Antibody Fv variants against a glutaredoxin family protein

The target is a glutaredoxin family protein from Actinomycetota: MSLVLFSRPGCHLCDDARVILDRLGEPYEEVDITVDDALHAAYLERIPVVALDGKELFELFVDEPALRGRLDRVNRR

The starting Fv, numbered sequentially along each chain: VH: QITLKESGPTLVKPTQTLTLTCTFSGFSADSASFRVSWIRQPPGKALEWLALIFVIDRTRNNPSLKSRLTVTKDTSKNQVVLTMTNMDPVDTATYYCARMTWDGTLDYWGQGTLVTVSS VL: DIQMTQSPSSLSTSVGDRVTITCRASQGINYDVAWYQQKPGKAPKLLIYEADYLQSGVASRFSGSGSGTDFTFTISSLQPEDVATYFCQQKFTRPYTFGQGTKLEIK

Predicted starting complex, target first:
Amino acid sequence: MSLVLFSRPGCHLCDDARVILDRLGEPYEEVDITVDDALHAAYLERIPVVALDGKELFELFVDEPALRGRLDRVNRR
Amino acid sequence: QITLKESGPTLVKPTQTLTLTCTFSGFSADSASFRVSWIRQPPGKALEWLALIFVIDRTRNNPSLKSRLTVTKDTSKNQVVLTMTNMDPVDTATYYCARMTWDGTLDYWGQGTLVTVSS
Amino acid sequence: DIQMTQSPSSLSTSVGDRVTITCRASQGINYDVAWYQQKPGKAPKLLIYEADYLQSGVASRFSGSGSGTDFTFTISSLQPEDVATYFCQQKFTRPYTFGQGTKLEIK
């Protein structure tokens, strides 16, 4: 299971997403898109992006109940 | 009760710009979960996803039509507006607006409006 | 773009029969598939999401299964009101794409 948050410094929506992810308690990787030009070009207008196992589940706004439900489904397998 | 309804012209000439309005009710245009998509279906053919708009004025367009599509939202009127430039007879289709869930599912659809592009 | 290949393109069968329709994705899409029913002159209606979850208010004779690239939609006992065209949709990545449809007829 690979949970990833794409973000950048100074992103208020990214702060909101981080709060949700931290509350859920699942390990995740945070990727700062500003460290790579390709990441920056791909994600600047889309962040925060939360991805699970290669699927971008949420873009801009994270629905905590929906994310919890998806994590529960993956963990049951 | 969630409803969506498409309105606009039913006949457009080639090269003209199409403007369609989606009027919705039963869900909030101010909700962080707000997502509305435009989809079309040529007669007897598969559905084609056109565009998506979020609660903020960010849009995602199908790359095959990207430069032709503009989607805007009027939150005070519960409306989403599709503008499609340079219409061609191959663009003849029934156009739908639909609510999109967080995961890309289209759970509530308008009745659709047939737009004919005369040659 | 991810292509969804649906089979059969049409199917004629009897009331009470089990109906099976398949979709194959051109790449792995986990379980990110939805199934829609479309009756003539009407908008599509969502039946199944996330490959196997039944939408609220949809009859229990409809079901879905599969993951990865191969997905199956089933009607356990065909009813007269089930005459329609059925579509799969991948929701793994944009642009979202649909199968060409399966026209289901009785007899």
């Amino acid at each position: 299971m690979s949970l990833v948050l794409f973000s950048r410094p100074g992103c208020h929506l990214c702060d909101d997403a981080r709060v949700i992810l931290d509350r859920l308690g699942e390990p995740y990787e945070e990727v700062d898109i500003t460290v790579d030009d390709a990441l920056h070009a791909a994600y600047l207008e889309r962040i925060p992006v939360v991805a699970l196992d290669g699927k971008e589940l949420f873009e801009l706004f994270v629905d905590e109940p929906a994310l919890r439900g998806r994590l529960d489904r993956v963990n049951r397998r | 009760q969630i409803t969506l309804k498409e309105s606009g012209p039913t006949l457009v000439k080639p090269t003209q710009t199409l403007t369609l309005t989606c009027t919705f009710s039963g869900f909030s245009a101010d909700s962080a979960s707000f997502r509305v998509s435009w989809i079309r279906q040529p007669p007897g053919k598969a559905l084609e996803w056109l565009a998506l708009i979020f609660v903020i004025d960010r849009t995602r367009n199908n790359p095959s039509l990207k430069s032709r599509l503009t989607v805007t939202k009027d939150t005070s009127k519960n409306q989403v507006v599709l503008t499609m430039t340079n219409m061609d007879p191959v663009d003849t289709a029934t156009y739908y607006c639909a609510r999109m869930t967080w995961d890309g599912t289209l759970d509530y659809w308008g009745q659709g409006t047939l737009v004919t592009v005369s040659s | 773009d991810i292509q969804m290949t649906q089979s059969p393109s049409s199917l004629s069968t009897s009331v009470g029969d089990r109906v099976t329709i398949t979709c194959r994705a051109s790449q792995g899409i986990n379980y990110d598939v939805a199934w829609y029913q479309q009756k003539p002159g009407k908008a599509p209606k969502l039946l199944i999401y996330e490959a196997d979850y039944l939408q609220s208010g949809v009859a229990s004779r409809f079901s879905g299964s599969g993951s990865g690239t191969d997905f199956t939609f089933t009607i356990s006992s065909l009813q007269p009101e089930d005459v329609a065209t059925y579509f799969c949709q991948q929701k793994f990545t944009r642009p979202y794409t649909f199968g060409q449809g399966t026209k289901l007829e009785i007899k």

All structures and outcomes here are computed predictions, untested by experiment.

1. VH D103Y, in CDR-H3, is predicted to diminish binding relative to the starting design, which remains the reference. VH Asp103 only grazes target Lys55, and the tyrosine variant has no reliable pose. Lost charge or added bulk could be responsible, but the contacts cannot say which.

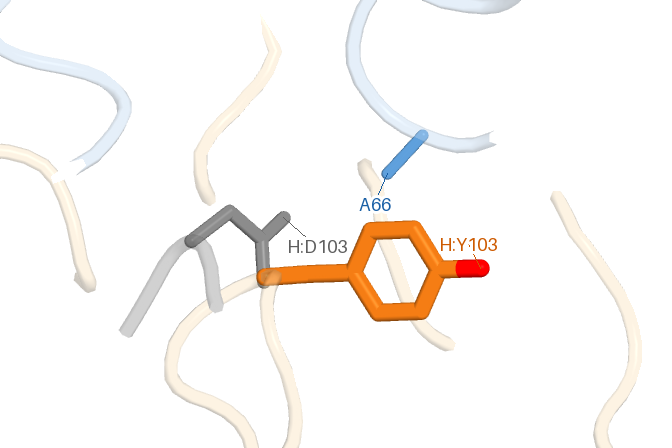
VH D103Y with target Ala66, showing the old side chain in gray, the new one in orange and the target in blue. These views use one predicted model apiece and draw its polar contacts as dashes; the text follows the consensus of the predictions, so the two can differ.

2. VL N30D + Y53H leaves predicted binding about the same and is not kept. In CDR-L1, position 30 trades a marginal contact with target Asp53 for one with Lys55. In CDR-L2, histidine only brushes target Arg73, against which tyrosine packs. Some contacts with target Lys55 also disappear, at no evident net cost.

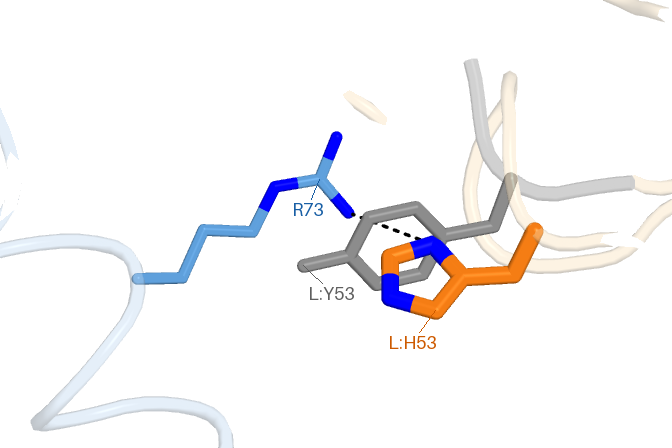
VL Y53H with target Arg73.

3. With VH D103Y + VL R94H, the modelled interface deteriorates sharply, and the reference stands. VL Arg94, in CDR-L3, forms a salt bridge with target Glu59 while lying near the like-charged Arg46. The variant cannot be placed reliably. Losing that bridge may compound the harm of VH D103Y, though VL R94H is not tested alone.

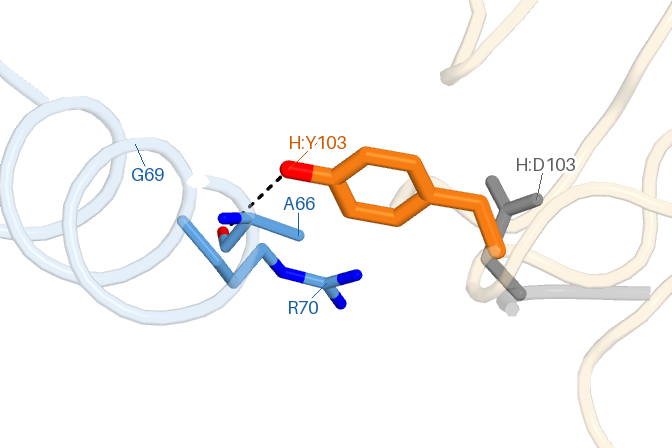
VH D103Y with target Ala66, Gly69 and Arg70.

4. VH R60S + VL D52S makes little difference to predicted binding and is set aside. In CDR-H2, VH Ser60 gives up both a salt bridge to target Glu59 and an unfavorable approach to Arg46, changes that may cancel. In CDR-L2, VL Ser52 holds target Arg73 by a hydrogen bond instead of a salt bridge.

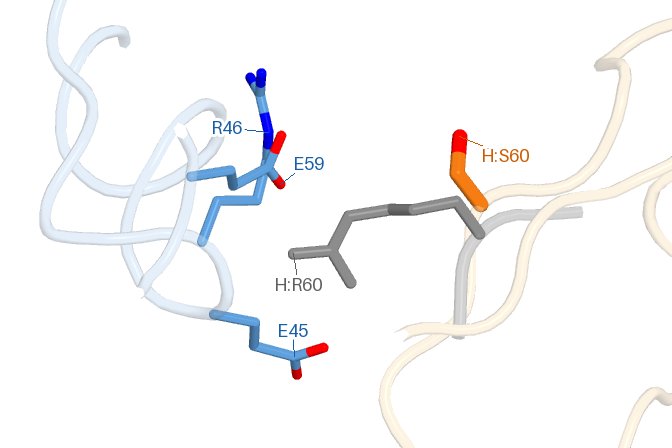
VH R60S with target Glu45, Arg46 and Glu59.

5. VL Y53D is predicted to diminish binding and is dropped. An acid might seem a natural partner for target Arg73, but the mutation removes the ring that lies against that arginine. This packing may matter more than added charge, although the variant yields no dependable pose to check.

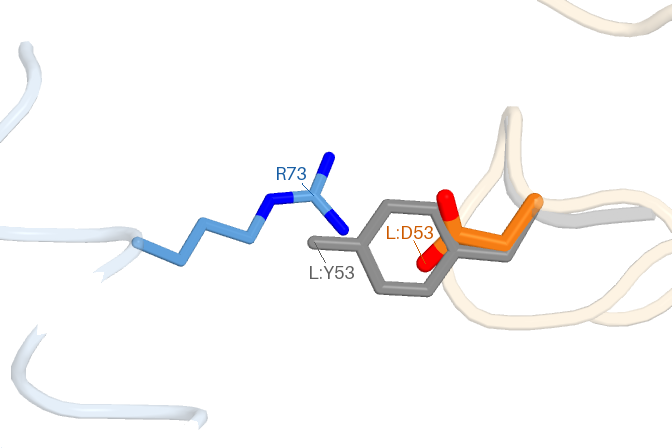
VL Y53D, laid onto the reference pose, with target Arg73.

6. Under VL D52E the modelled interface holds steady, as does the reference. The longer acid keeps the salt bridge to target Arg73, packs against it and also pairs with Arg77. The extra contacts bring no clear benefit.

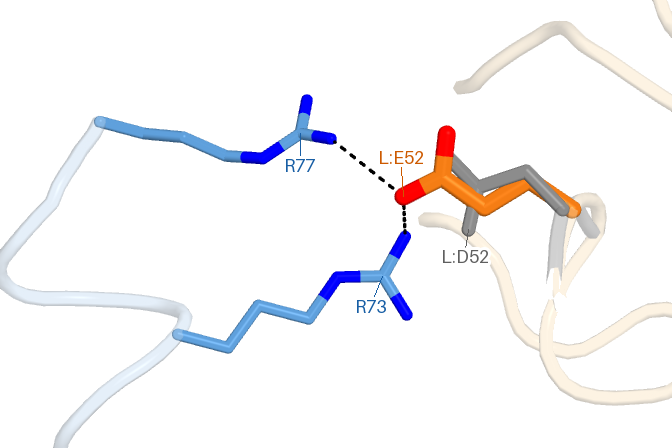
VL D52E with target Arg73 and Arg77.

7. VH R60K is predicted to boost binding and becomes the reference. Like arginine, lysine pairs with target Glu59 and sits near Arg46, so its own contacts do not explain the gain. Its surroundings rearrange: VH Arg58 gains a salt bridge to target Glu59, VL Arg94 loses one, and VH Phe54 stops packing against target Glu59 and Leu60.

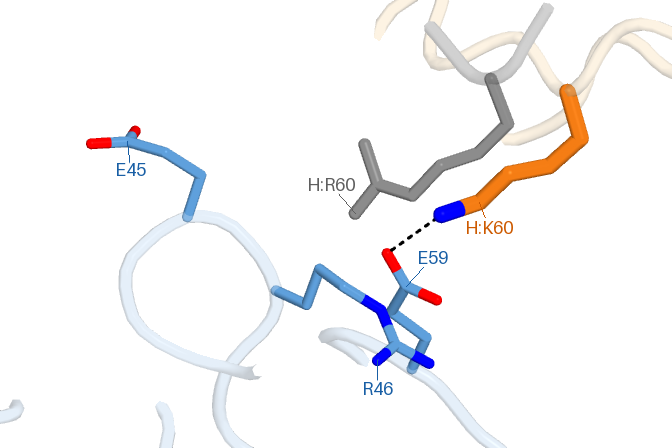
VH R60K with target Glu45, Arg46 and Glu59.

8. With VL K91E, in CDR-L3, the modelled interface improves, and the mutation is carried forward. The lysine sits close to two positive target residues, Lys55 and Arg70. Glutamate keeps the backbone hydrogen bond to target Lys55 and forms no salt bridge itself, so relief of repulsion is the likely benefit. Elsewhere, VH Asp103 gains a salt bridge to target Arg73.

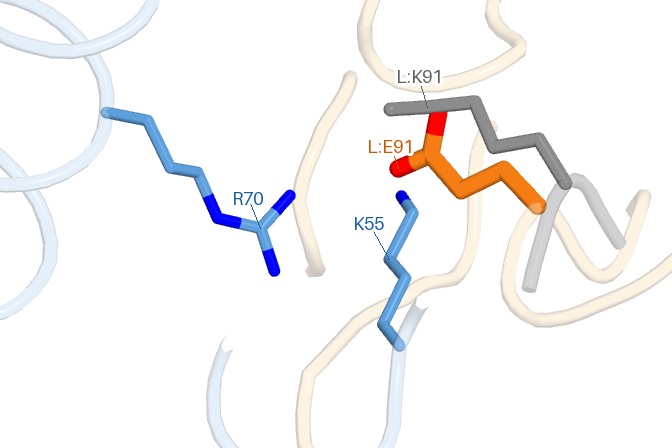
VL K91E with target Lys55 and Arg70.

9. VH W102R + VL D32W makes the modelled interface deteriorate and is not kept. In CDR-H3, arginine forms a salt bridge with target Asp63 but forfeits tryptophan's packing against Phe58 and Ala66. In CDR-L1, the new tryptophan lies against target Lys55, Leu57 and Arg70 but lacks aspartate's salt bridges to Lys55 and Arg70. Either loss could account for the result.

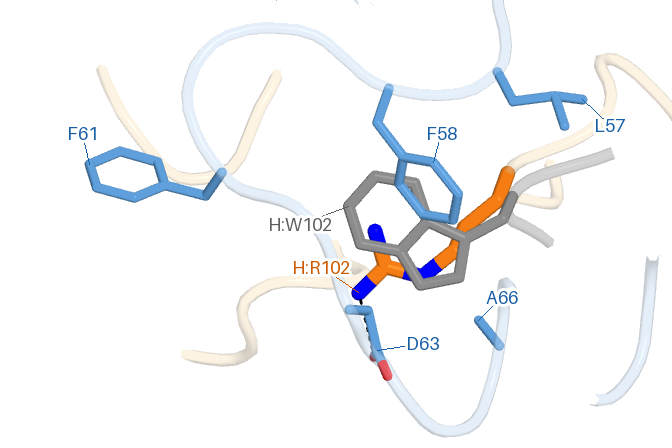
VH W102R with target Leu57, Phe58, Phe61, Asp63 and Ala66.

10. VL Y53F leaves predicted binding essentially unchanged, and the reference keeps tyrosine. Phenylalanine still rests against target Arg73 and Arg77, losing only the hydrogen bond to the Arg73 backbone. The hydroxyl therefore seems dispensable.

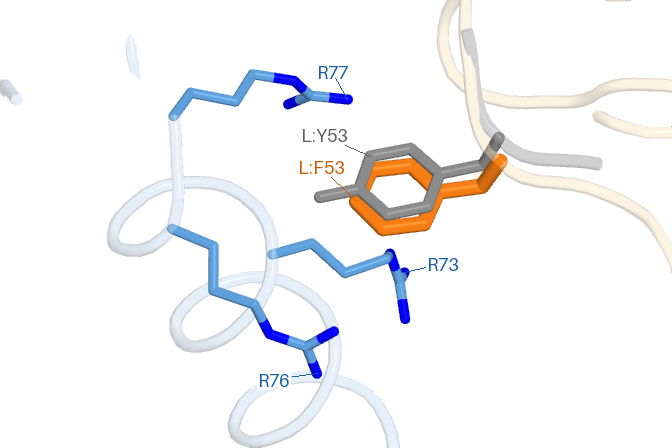
VL Y53F with target Arg73, Arg76 and Arg77.

11. VL D32Y is predicted to diminish binding greatly and is discarded. Tyrosine packs against target Lys55 and Arg70 and hydrogen-bonds to the latter, but the salt bridges to both are gone. VH Asp103 also loses its bridge to target Arg73. Aromatic packing apparently cannot replace a negative charge between these basic side chains.

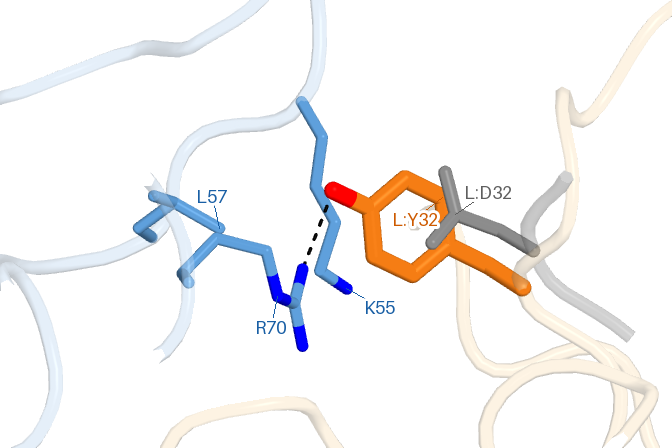
VL D32Y with target Lys55, Leu57 and Arg70.

12. VH K60Y improves the modelled interface, giving a new reference. Lysine's salt bridge to target Glu59 comes with a close approach to the positive Arg46. Tyrosine hydrogen-bonds to both and packs against Glu59. A neutral, polar ring probably suits this mixed pair because it can engage each without repelling either.

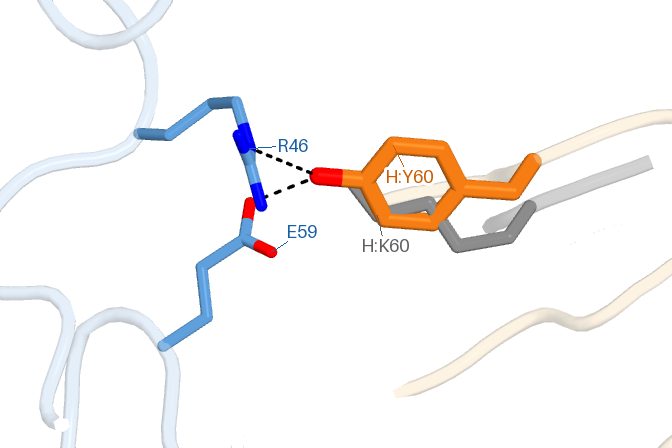
VH K60Y with target Arg46 and Glu59.

13. After VL E91H, predicted binding stays level, so glutamate remains. Histidine preserves the backbone hydrogen bond to target Lys55 and adds another hydrogen bond to that residue. This suggests that trial 8 owes more to removing lysine than to introducing an acid.

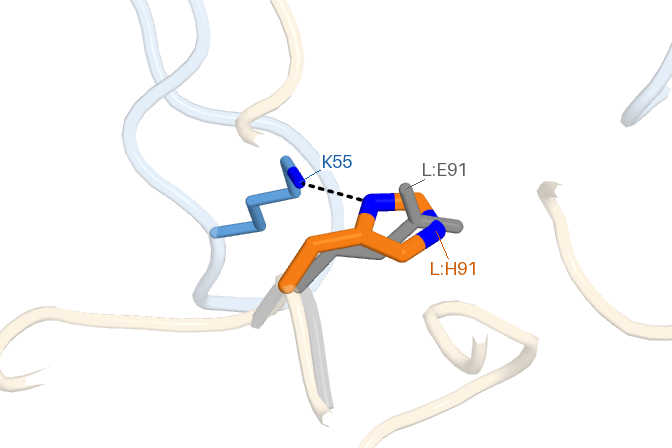
VL E91H with target Lys55.

14. VH I56S, in CDR-H2, has little effect on predicted binding and is not adopted. Isoleucine packs against target Phe61, whereas serine only skims Leu60. New contacts may compensate, as VH Arg58 settles against target Arg46 and VL Arg94 pairs with target Glu56.

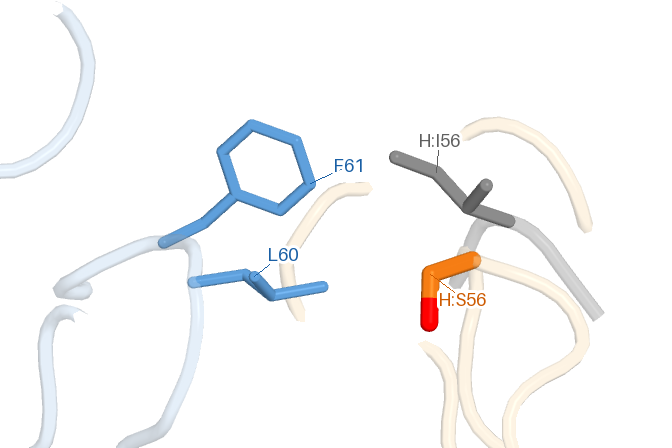
VH I56S with target Leu60 and Phe61.

15. VH A32I + W102P is predicted to boost binding, and both mutations enter the reference. In CDR-H1, isoleucine keeps alanine's contact with target Phe61 and extends to Asp63. Proline packs against target Phe58 and Ala66 as tryptophan does, with less bulk, and may stiffen CDR-H3. VH Arg35 and VL Tyr53 gain hydrogen bonds to the target backbone at Leu57 and Arg73, respectively. Neither mutation can be credited alone.

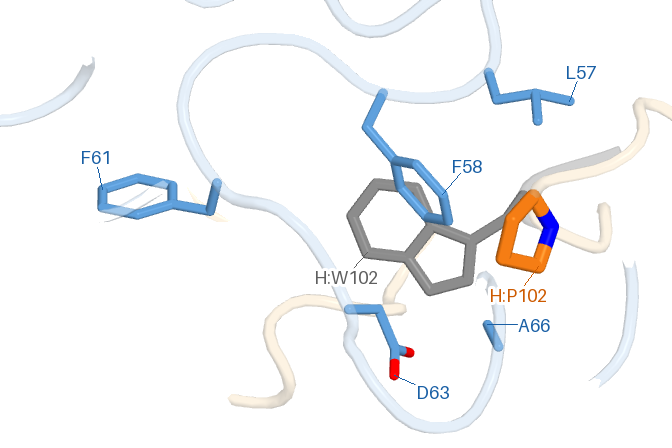
VH W102P with target Leu57, Phe58, Phe61, Asp63 and Ala66.

16. With VH S33D + VL Y53F, the modelled interface neither improves nor deteriorates, and the reference stays. In CDR-H1, aspartate places a like charge near target Asp63, which serine hardly contacts. VL Phe53 again keeps its packing and loses the backbone hydrogen bond. Together, these apparent drawbacks are tolerated.

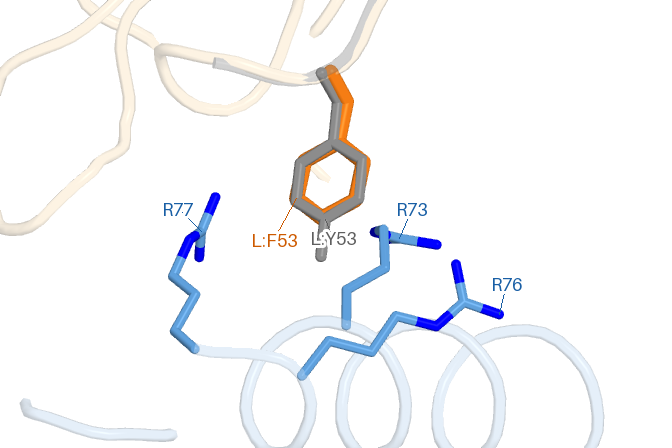
VL Y53F with target Arg73, Arg76 and Arg77.

17. VH I56G + VL Y31R leaves predicted binding much as it is and is not carried forward. Glycine abandons the packing against target Leu60 and Phe61. In CDR-L1, arginine lies against target Arg77 as tyrosine does, despite the like charge. The contacts do not explain why this costs so little.

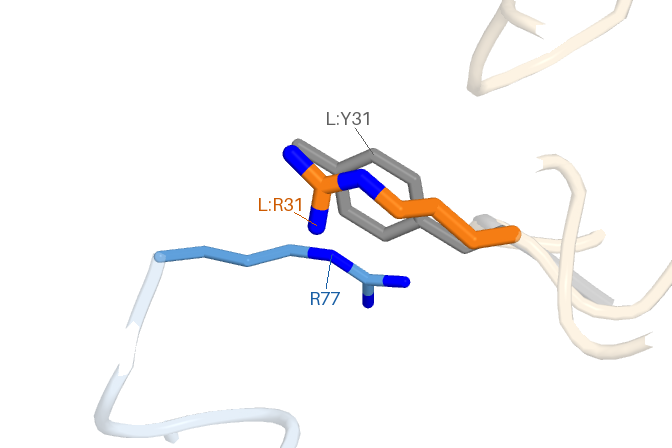
VL Y31R with target Arg77.

The best design overall comes from trial 15 and differs from the start by VH A32I + R60Y + W102P and VL K91E. Its interface is confidently modelled, and together these mutations are predicted to boost binding greatly.

Its sequence is: VH: QITLKESGPTLVKPTQTLTLTCTFSGFSADSISFRVSWIRQPPGKALEWLALIFVIDRTYNNPSLKSRLTVTKDTSKNQVVLTMTNMDPVDTATYYCARMTPDGTLDYWGQGTLVTVSS VL: DIQMTQSPSSLSTSVGDRVTITCRASQGINYDVAWYQQKPGKAPKLLIYEADYLQSGVASRFSGSGSGTDFTFTISSLQPEDVATYFCQQEFTRPYTFGQGTKLEIK

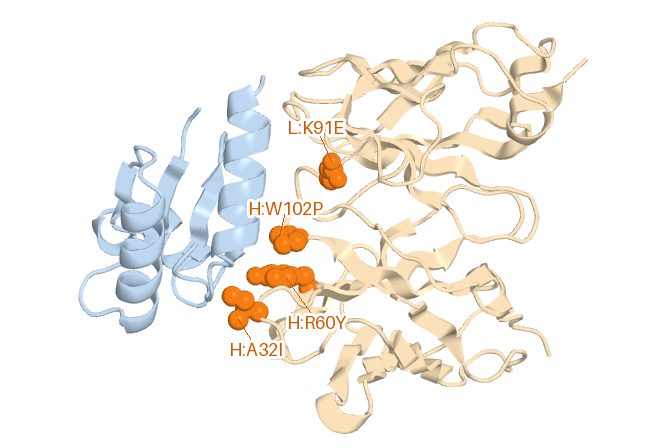
The whole final complex, with the target pale blue, the binder pale orange and the side chains that differ from the start as orange spheres.

The predictions favor acidic side chains facing the target's basic patch of Lys55, Arg70, Arg73 and Arg77. VL Asp32 has the strongest support, followed by VH Asp103, and tyrosine is disfavored at both. VL Glu50 and Asp52 supply further salt bridges, although position 52 tolerates change. At VL 91, glutamate or histidine is preferable to lysine. More acid does not always help: VL 53 favors an aromatic ring against target Arg73 over aspartate.

At target Arg46 and Glu59, the predictions favor tyrosine at VH 60, able to hydrogen-bond to both, over a positive side chain. The nonpolar surface of target Phe58, Phe61 and Ala66 is best served by VH Ile32 and Pro102, which are supported only as a pair, while VH Ile56 appears replaceable. The main things to avoid are trading the salt bridges of VL Asp32 for aromatic bulk and placing a positive charge beside target Lys55 and Arg70.